# Side-chain edits at the interface of a minibinder and an Mrr-like N-terminal domain

The binder covered a largely helical surface of the target, an Mrr-like N-terminal domain-containing restriction system protein from Methanosarcina. Aromatic and aliphatic side chains made up much of this surface, with charged residues among them.

Target sequence: MGEKINLPCFENVISQAVKYLYIYEKCTYSDLEKILIGNFKIGNDFQQENLKAKTLEFKNEIYWVHKYLKLIQFLQLDPEGFILISSKGKDFLENATLKRASWKILIT

Starting design, a 78-residue minibinder: PPLSPEEIAALFVRTFDPGVGDEEFDEISQRLLENVSPAEIFETAKAFRGRTDPDEMYRLALEIAERHAREAARRAAQ

Computed backbone of the complex, before any changes:
């Protein structure tokens, strides 16, 4: 029987990604990955079983999160390949509180 | 002309394909944004989470797109 790996909530990963880029305005994809892995403490679990698999699964979730954010035009790339928060993403966050900046606010 | 549910589902699967380039991604995203509500985009992206089978992803996106089309048709009939 295979061990099930639990991922952080998709909505929470979205919120953390947008919040980070609102504060720092741009980063590389690698920086975004590192920050999210750290914020969700993927490497700090008391249980070290499947740590490598859990990290890979979370990197895949980050991939889907960034594609979603690009799709809705909250993120963009500059000519050098940095990920930037768009004016649309900034406007959205500025019109909502961080407690309510969950995925529900993104879909209204 | 409006996109069919089948075309919308195909665009969703293509958008999340790692092999799609930035120019094609931008074109597909613009088409999706013109035809699909923010709630439907989020629901589809969330349904794709953790899936790697394109056929399963297509079925999920198609189900969502068809539901959206039925809801839009009901509103137009009022």
């Amino acid at each position: 029987m295979g061990e099930k790996i639990n991922l952080p909530c998709f909505e929470n990963v979205i919120s953390q990604a947008v919040k980070y880029l609102y504060i720092y305005e741009k980063c590389t994809y690698s920086d975004l990955e590192k920050i999210l892995i750290g914020n969700f403490k993927i490497g700090n679990d008391f249980q070290q079983e499947n740590l490598k698999a859990k990290t890979l699964e979370f990197k895949n979730e980050i991939y889907w999160v960034h594609k979603y954010l690009k799709l809705i035009q909250f993120l963009q790339l500059d000519p050098e390949g940095f990920i930037l928060i768009s004016s649309k993403g900034k406007d959205f966050l500025e019109n909502a509180t961080l407690k309510r900046a969950s995925w529900k606010i993104l879909i209204t | 002309p409006p996109l069919s549910p089948e075309e919308i589902a195909a665009l969703f699967v293509r958008t999340f394909d790692p092999g799609v380039g930035d120019e094609e991604f931008d074109e597909i995203s613009q088409r999706l944004l013109e035809n699909v509500s923010p709630a439907e985009i989020f629901e589809t992206a969330k349904a794709f989470r953790g899936r790697t089978d394109p056929d399963e992803m297509y079925r999920l996106a198609l189900e969502i797109a068809e539901r959206h089309a039925r809801e839009a048709a009901r509103r137009a009939a009022q």

On the target, the site comprised a helical stretch bearing Trp64, Lys67, Tyr68, Lys70, Leu71 and Ile72, together with neighbours including Phe10, Glu11, Glu61, Gln73, Trp103 and Ile107. The binder's first two helices lay mainly around the target's Leu71, while its third ran across Tyr68 and Phe10. Every structure and effect described here was computed rather than measured, with effects obtained by comparing predicted interfaces.

Each design was made from the best design so far and compared with it. Edits always refer to the binder, and the residues they contacted belong to the target.

## 1. Leu33 to Phe

Leu33, in the binder's second helix, rested against the target's Gln73. Editing it to Phe was expected to reduce affinity greatly. The ring met Ile72 and Lys88 instead, while the binder's Gln30 gained a hydrogen bond to Gln73. A rigid aromatic group may have fitted this edge of the site poorly.

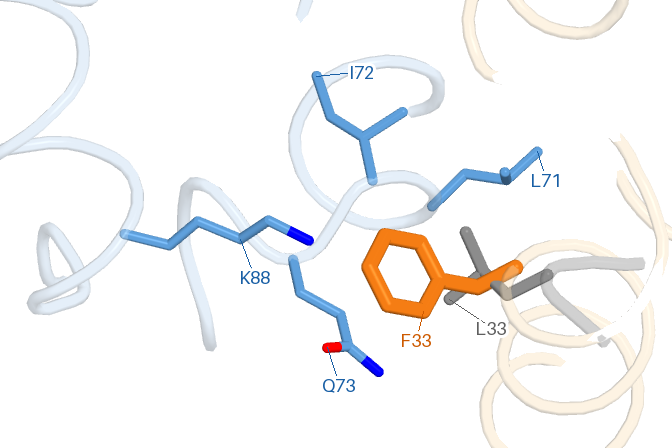
Leu33 to Phe near Ile72, Gln73 and Lys88, with the old side chain in gray, the new one in orange and target residues in blue. Throughout, dashed lines are the polar contacts of just the one model drawn; the text counts only contacts that most of the models share.

## 2. Thr15 to Gly

Thr15, in the first helix, touched Leu71 and hydrogen-bonded through its backbone to Lys67. The edit to Gly was predicted to be neutral. The backbone bond survived, but the Leu71 contact and the salt bridge from the binder's Asp22 to Lys70 disappeared. Gains elsewhere, including a hydrogen bond from the binder's Ser29 to the Leu71 backbone, may have compensated.

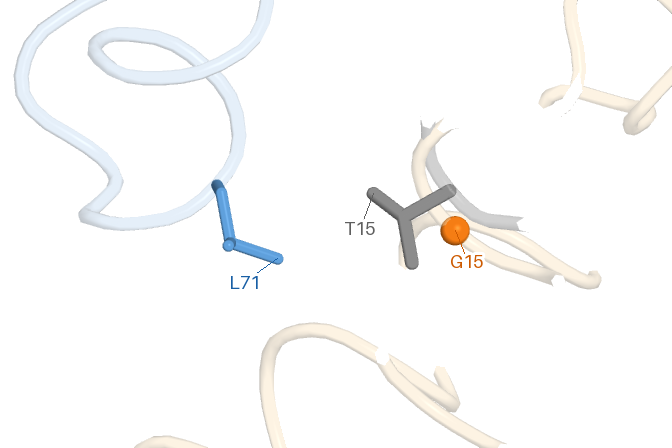
Thr15 to Gly beside the target's Leu71.

## 3. Arg49 to Thr

Arg49, in the loop after the third helix, lay against Phe10, Glu61 and Trp64 and formed a salt bridge with Glu61. With Thr here, predicted binding was far weaker. The binder could not be placed reliably, plausibly because a short, uncharged residue could neither span the aromatic surface nor pair with the acid.

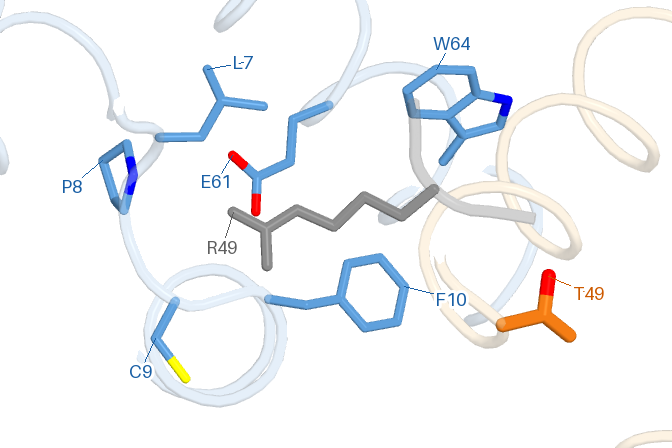
Arg49 to Thr, overlaid on the earlier pose, near the target's Phe10, Glu61 and Trp64.

## 4. Ala45 to Thr

Ala45, in the third helix, faced the rings of Phe10 and Tyr68. Its replacement by Thr was predicted to be strongly deleterious. No dependable binding arrangement emerged, suggesting that the space next to these rings could not take a branched, partly polar side chain.

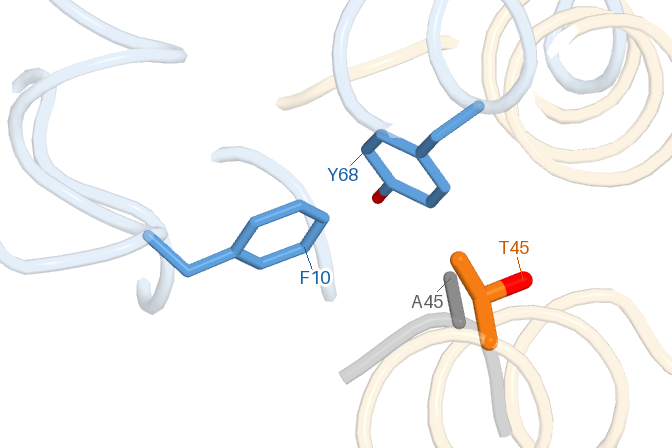
Ala45 to Thr, overlaid on the earlier pose, with the target's Phe10 and Tyr68.

## 5. Arg49 to Ala

Arg49, the partner of Glu61 and neighbour of Phe10 and Trp64, was next edited to Ala. Predicted affinity was much lower, and the binder's position was again uncertain. The similar results for Ala and Thr pointed to the loss of arginine's reach and charge, although these could not be separated.

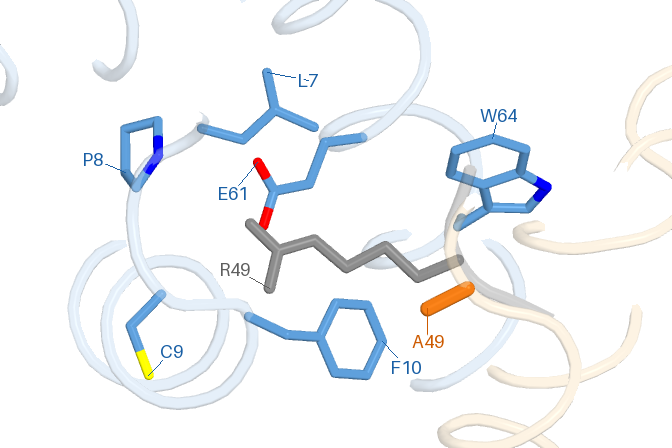
Arg49 to Ala, overlaid on the earlier pose, near the target's Phe10, Glu61 and Trp64.

## 6. Phe12 to Val

Phe12, in the first helix, only grazed Leu71. Exchanging it for Val left predicted affinity essentially unchanged. Val made no persistent target contact, while the binder's Gln30 bonded to Gln73 and its Leu33 reached Ile72. The ring apparently contributed little in this setting, or these gains offset its loss.

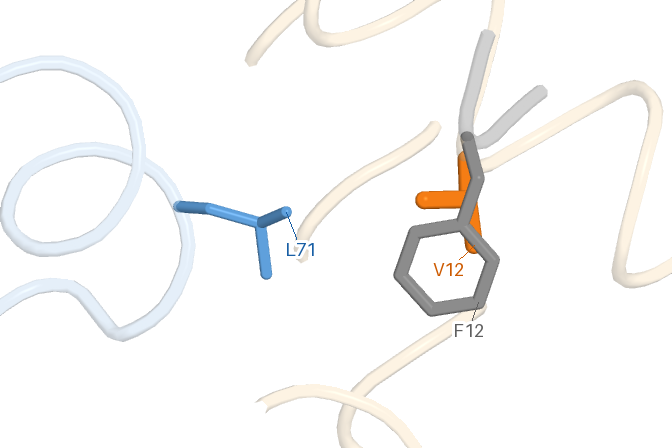
Phe12 to Val beside the target's Leu71.

## 7. Leu32 to Tyr

Leu32, in the second helix, had only marginal contact with Leu71. The edit to Tyr was expected to reduce affinity. Tyr lay against Leu71 and the binder's Phe48 met Trp64, but its Ile41 lost contact with Leu71. The larger ring may therefore have displaced existing packing.

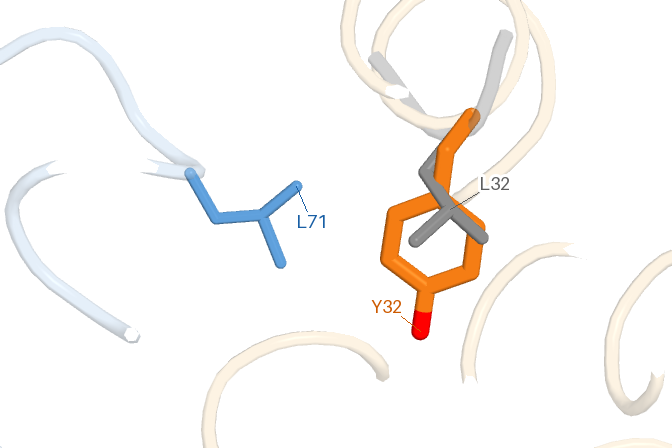
Leu32 to Tyr beside the target's Leu71.

## 8. Ser29 to Val

Ser29, also in the second helix, sat directly against Leu71. Predicted binding was far weaker with Val, and the complex could not be modelled with confidence. Although a hydrophobic residue might seem suited to a leucine, the branched side chain was probably too wide for this close approach.

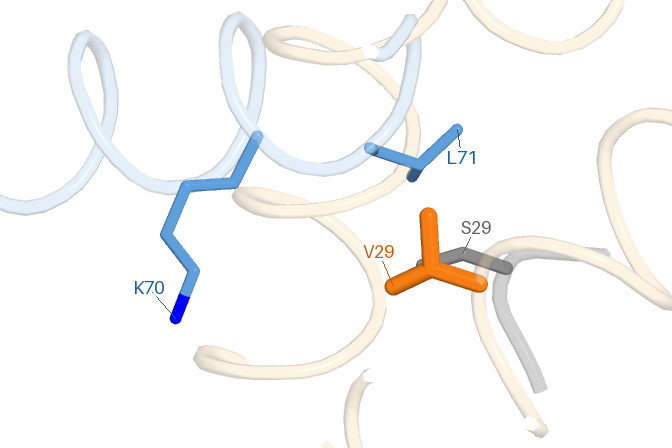
Ser29 to Val, overlaid on the earlier pose, with the target's Lys70 and Leu71.

## 9. Leu33 to Ile

Leu33, which touched Gln73, was edited to its isomer Ile. This was predicted to be beneficial, and the variant became the best design so far. Ile contacted both Ile72 and Gln73. Elsewhere on the binder, Gln30 bonded to Gln73 and Phe48 met Trp64, while Thr15 lost its backbone bond to Lys67. A compact, branched shape may have suited this edge better than Leu or Phe, though the added contacts had also appeared in unimproved designs.

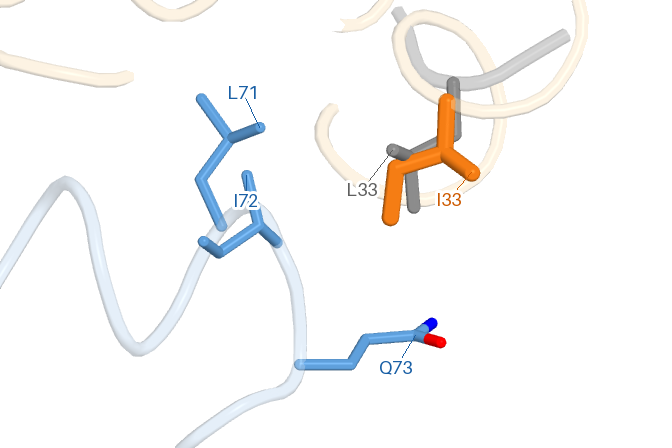
Leu33 to Ile near the target's Leu71, Ile72 and Gln73.

## 10. Ala45 to Phe

With Ile33 carried forward, Ala45 touched only Tyr68. Editing it to Phe gave lower predicted affinity. The ring reached Phe10, Lys67, Tyr68 and Leu71, and the binder's Thr15 regained its backbone bond, but its Phe12 and Phe16 both lost Leu71. The added bulk seemed to crowd the first helix.

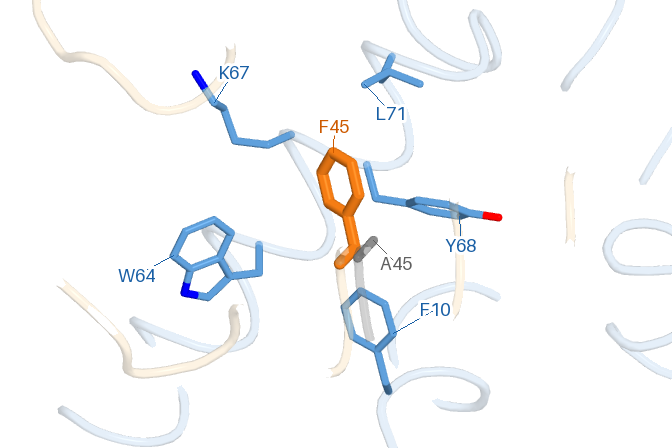
Ala45 to Phe among the target's Phe10, Trp64, Lys67, Tyr68 and Leu71.

## 11. Leu32 to Trp

Leu32, at the fringe of Leu71, was changed to Trp. The edit was predicted to be highly deleterious. Trp itself scarcely reached Leu71. The binder's Asp22 gained contact with Leu77, but its Phe12 and Ser29 lost Leu71 and its Gln30 lost the bond to Gln73. As with Tyr, a large ring appeared to unsettle the neighbouring packing.

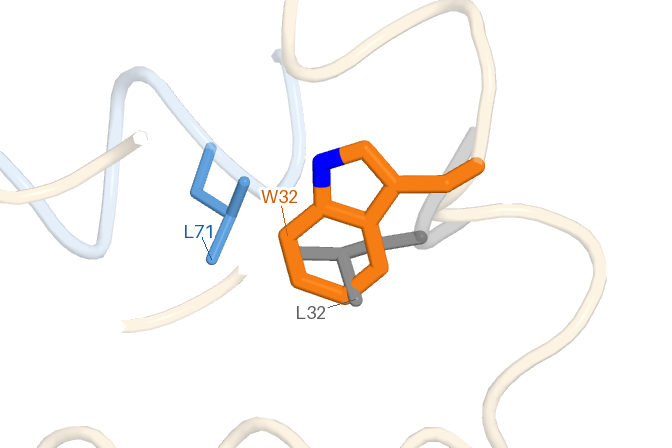
Leu32 to Trp beside the target's Leu71.

## 12. Ile41 to Trp

Ile41, in the third helix, nestled against Tyr68 and Leu71. Trp in its place was expected to reduce affinity sharply. The prediction gave no trustworthy placement, most likely because the indole was too large for a space that isoleucine already filled.

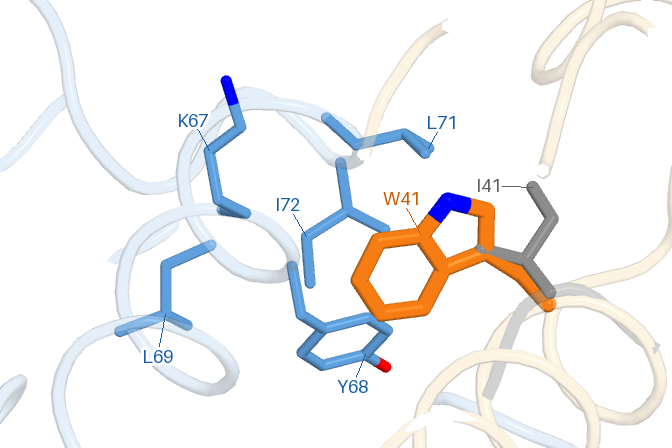
Ile41 to Trp, overlaid on the earlier pose, near the target's Tyr68, Leu71 and Ile72.

## 13. Phe12 to Ile

In the best design so far, Phe12 made a fuller contact with Leu71 than at the start. With Ile here, predicted binding was weaker. Ile did not consistently reach the target, although the binder's Thr15 recovered its bond to Lys67. The difference from the neutral Val edit may have arisen because the ring now had more contact to lose.

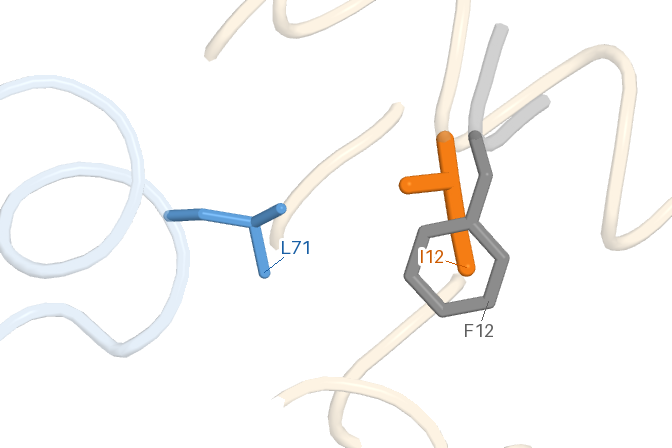
Phe12 to Ile beside the target's Leu71.

## 14. Phe16 to Glu

Phe16, in the first helix, lay against Trp64, Lys67 and Leu71. Its edit to Glu was predicted to be deleterious. Glu made no lasting contact and the binder shifted, bringing the backbone of its Leu11 and Val13 into hydrogen bonds with Lys67. Its Ile33 lost Ile72, its Arg49 lost Phe10, and its Lys46 lost a salt bridge to Glu11. A carboxylate was probably a poor partner for the Trp64 ring.

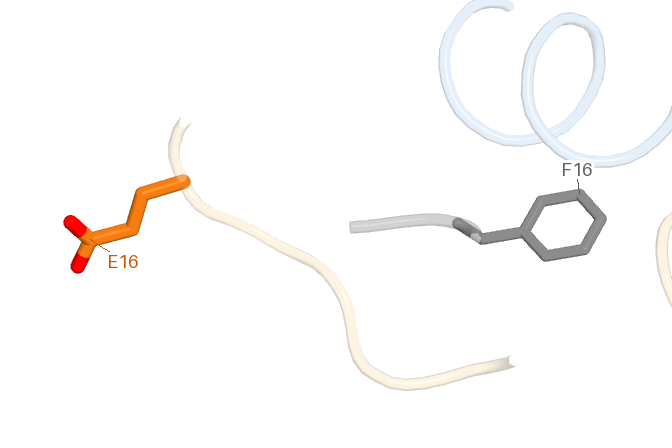
Phe16 to Glu, with the old binder overlaid on the new pose and no target residue near enough to draw.

## 15. Pro18 to Phe

Pro18, in the loop after the first helix, just brushed Tyr63. Predicted affinity was about the same with Phe. The ring found no stable target contact, and the return of the bond between the binder's Thr15 and Lys67 brought no evident benefit. This position appeared to be peripheral.

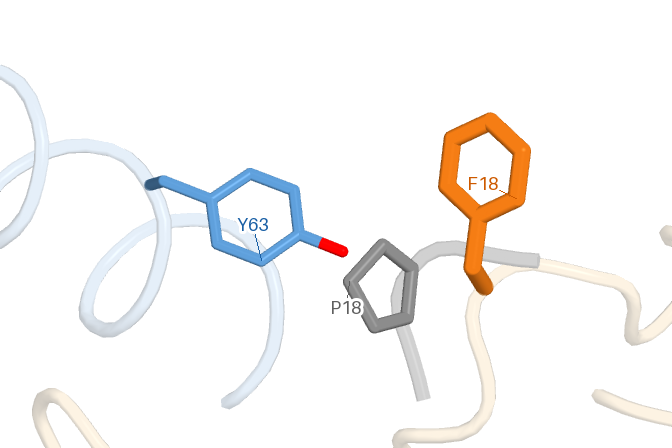
Pro18 to Phe beside the target's Tyr63.

## 16. Phe16 to Lys

Phe16, in contact with Trp64, Lys67 and Leu71, was edited to Lys. This was expected to enhance affinity, and the variant became the best design so far. Lys touched only Trp64, and the binder's Phe12 lost Leu71. However, its Ala45 gained packing and a backbone hydrogen bond with Trp64, and its Arg49 bonded to the Pro8 backbone. Unlike Glu, lysine offers a long hydrocarbon chain and a positive charge, both suited to an indole ring, and it may have let the third helix settle closer than Phe did.

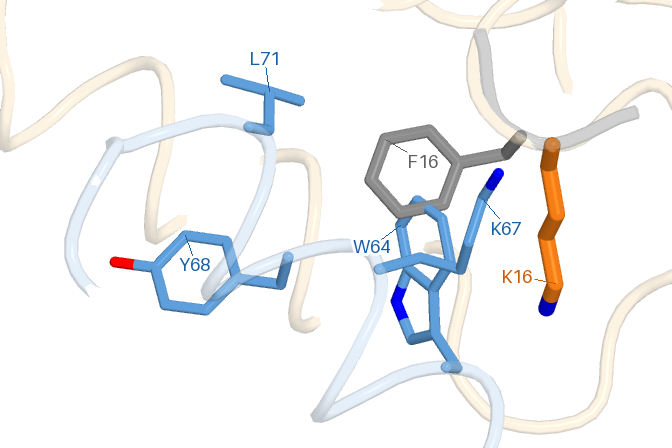
Phe16 to Lys near the target's Trp64, Lys67, Tyr68 and Leu71.

## 17. Ala45 to Phe

With Ile33 and Lys16 both in place, Ala45 touched Phe10, Trp64 and Tyr68 and hydrogen-bonded through its backbone to Trp64. Editing it to Phe made predicted affinity far lower. The ring added Lys67 and Leu71 to those contacts, but the backbone bond was lost, as was the contact between the binder's Thr15 and Leu71. The penalty exceeded that in design 10, perhaps because there was now a closer fit to disrupt.

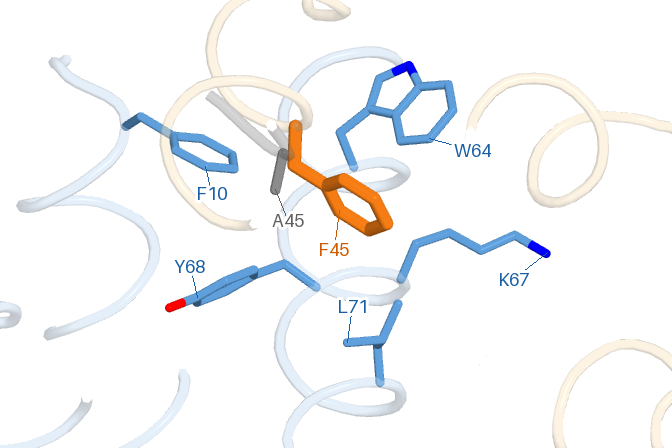
Ala45 to Phe among the target's Phe10, Trp64, Lys67, Tyr68 and Leu71.

## The final design and the preferences of the target

The best design overall was design 16, which combined Leu33 to Ile with Phe16 to Lys. Its interface was modelled with confidence, and its predicted binding was stronger than that of the starting design.

Final sequence: PPLSPEEIAALFVRTKDPGVGDEEFDEISQRLIENVSPAEIFETAKAFRGRTDPDEMYRLALEIAERHAREAARRAAQ

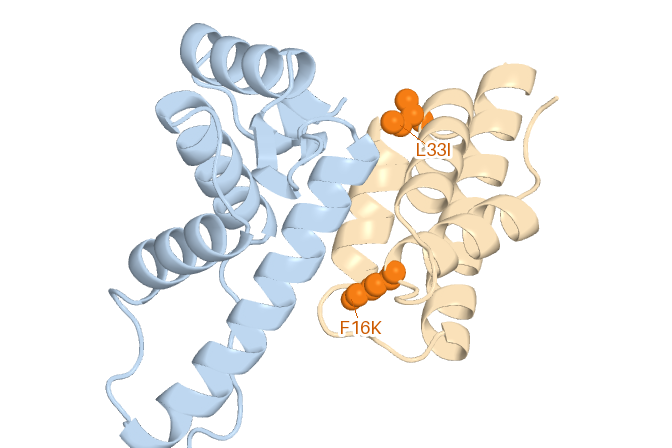
The final complex, with the target in pale blue, the binder in pale orange and the side chains that differ from the start as orange spheres.

The predictions favored a close fit between the binder's third helix and the target's aromatic surface. This meant a small Ala45 against Phe10, Trp64 and Tyr68, an aliphatic Ile41 against Tyr68 and Leu71, and a long, positive Arg49 reaching Glu61. Around these, they favored a small Ser29 beside Leu71, a branched Ile33 at Ile72 and Gln73, and Lys16 against Trp64.

The binder's Phe25 and Phe42 supplied broad hydrophobic contacts, and its Asp22 and Lys46 formed salt bridges with Lys70 and Glu11, but none was tested by an edit. Positions 15 and 18 tolerated the substitutions tried, whereas the effect at position 12 varied between designs.

The predictions argued against shortening Arg49, placing an acid at position 16, introducing branched side chains at 29 or 45, and adding aromatic bulk at 32, 33, 41 or 45. On this surface, side chains that fitted the available space were favored over larger ones, even when those touched more of the target.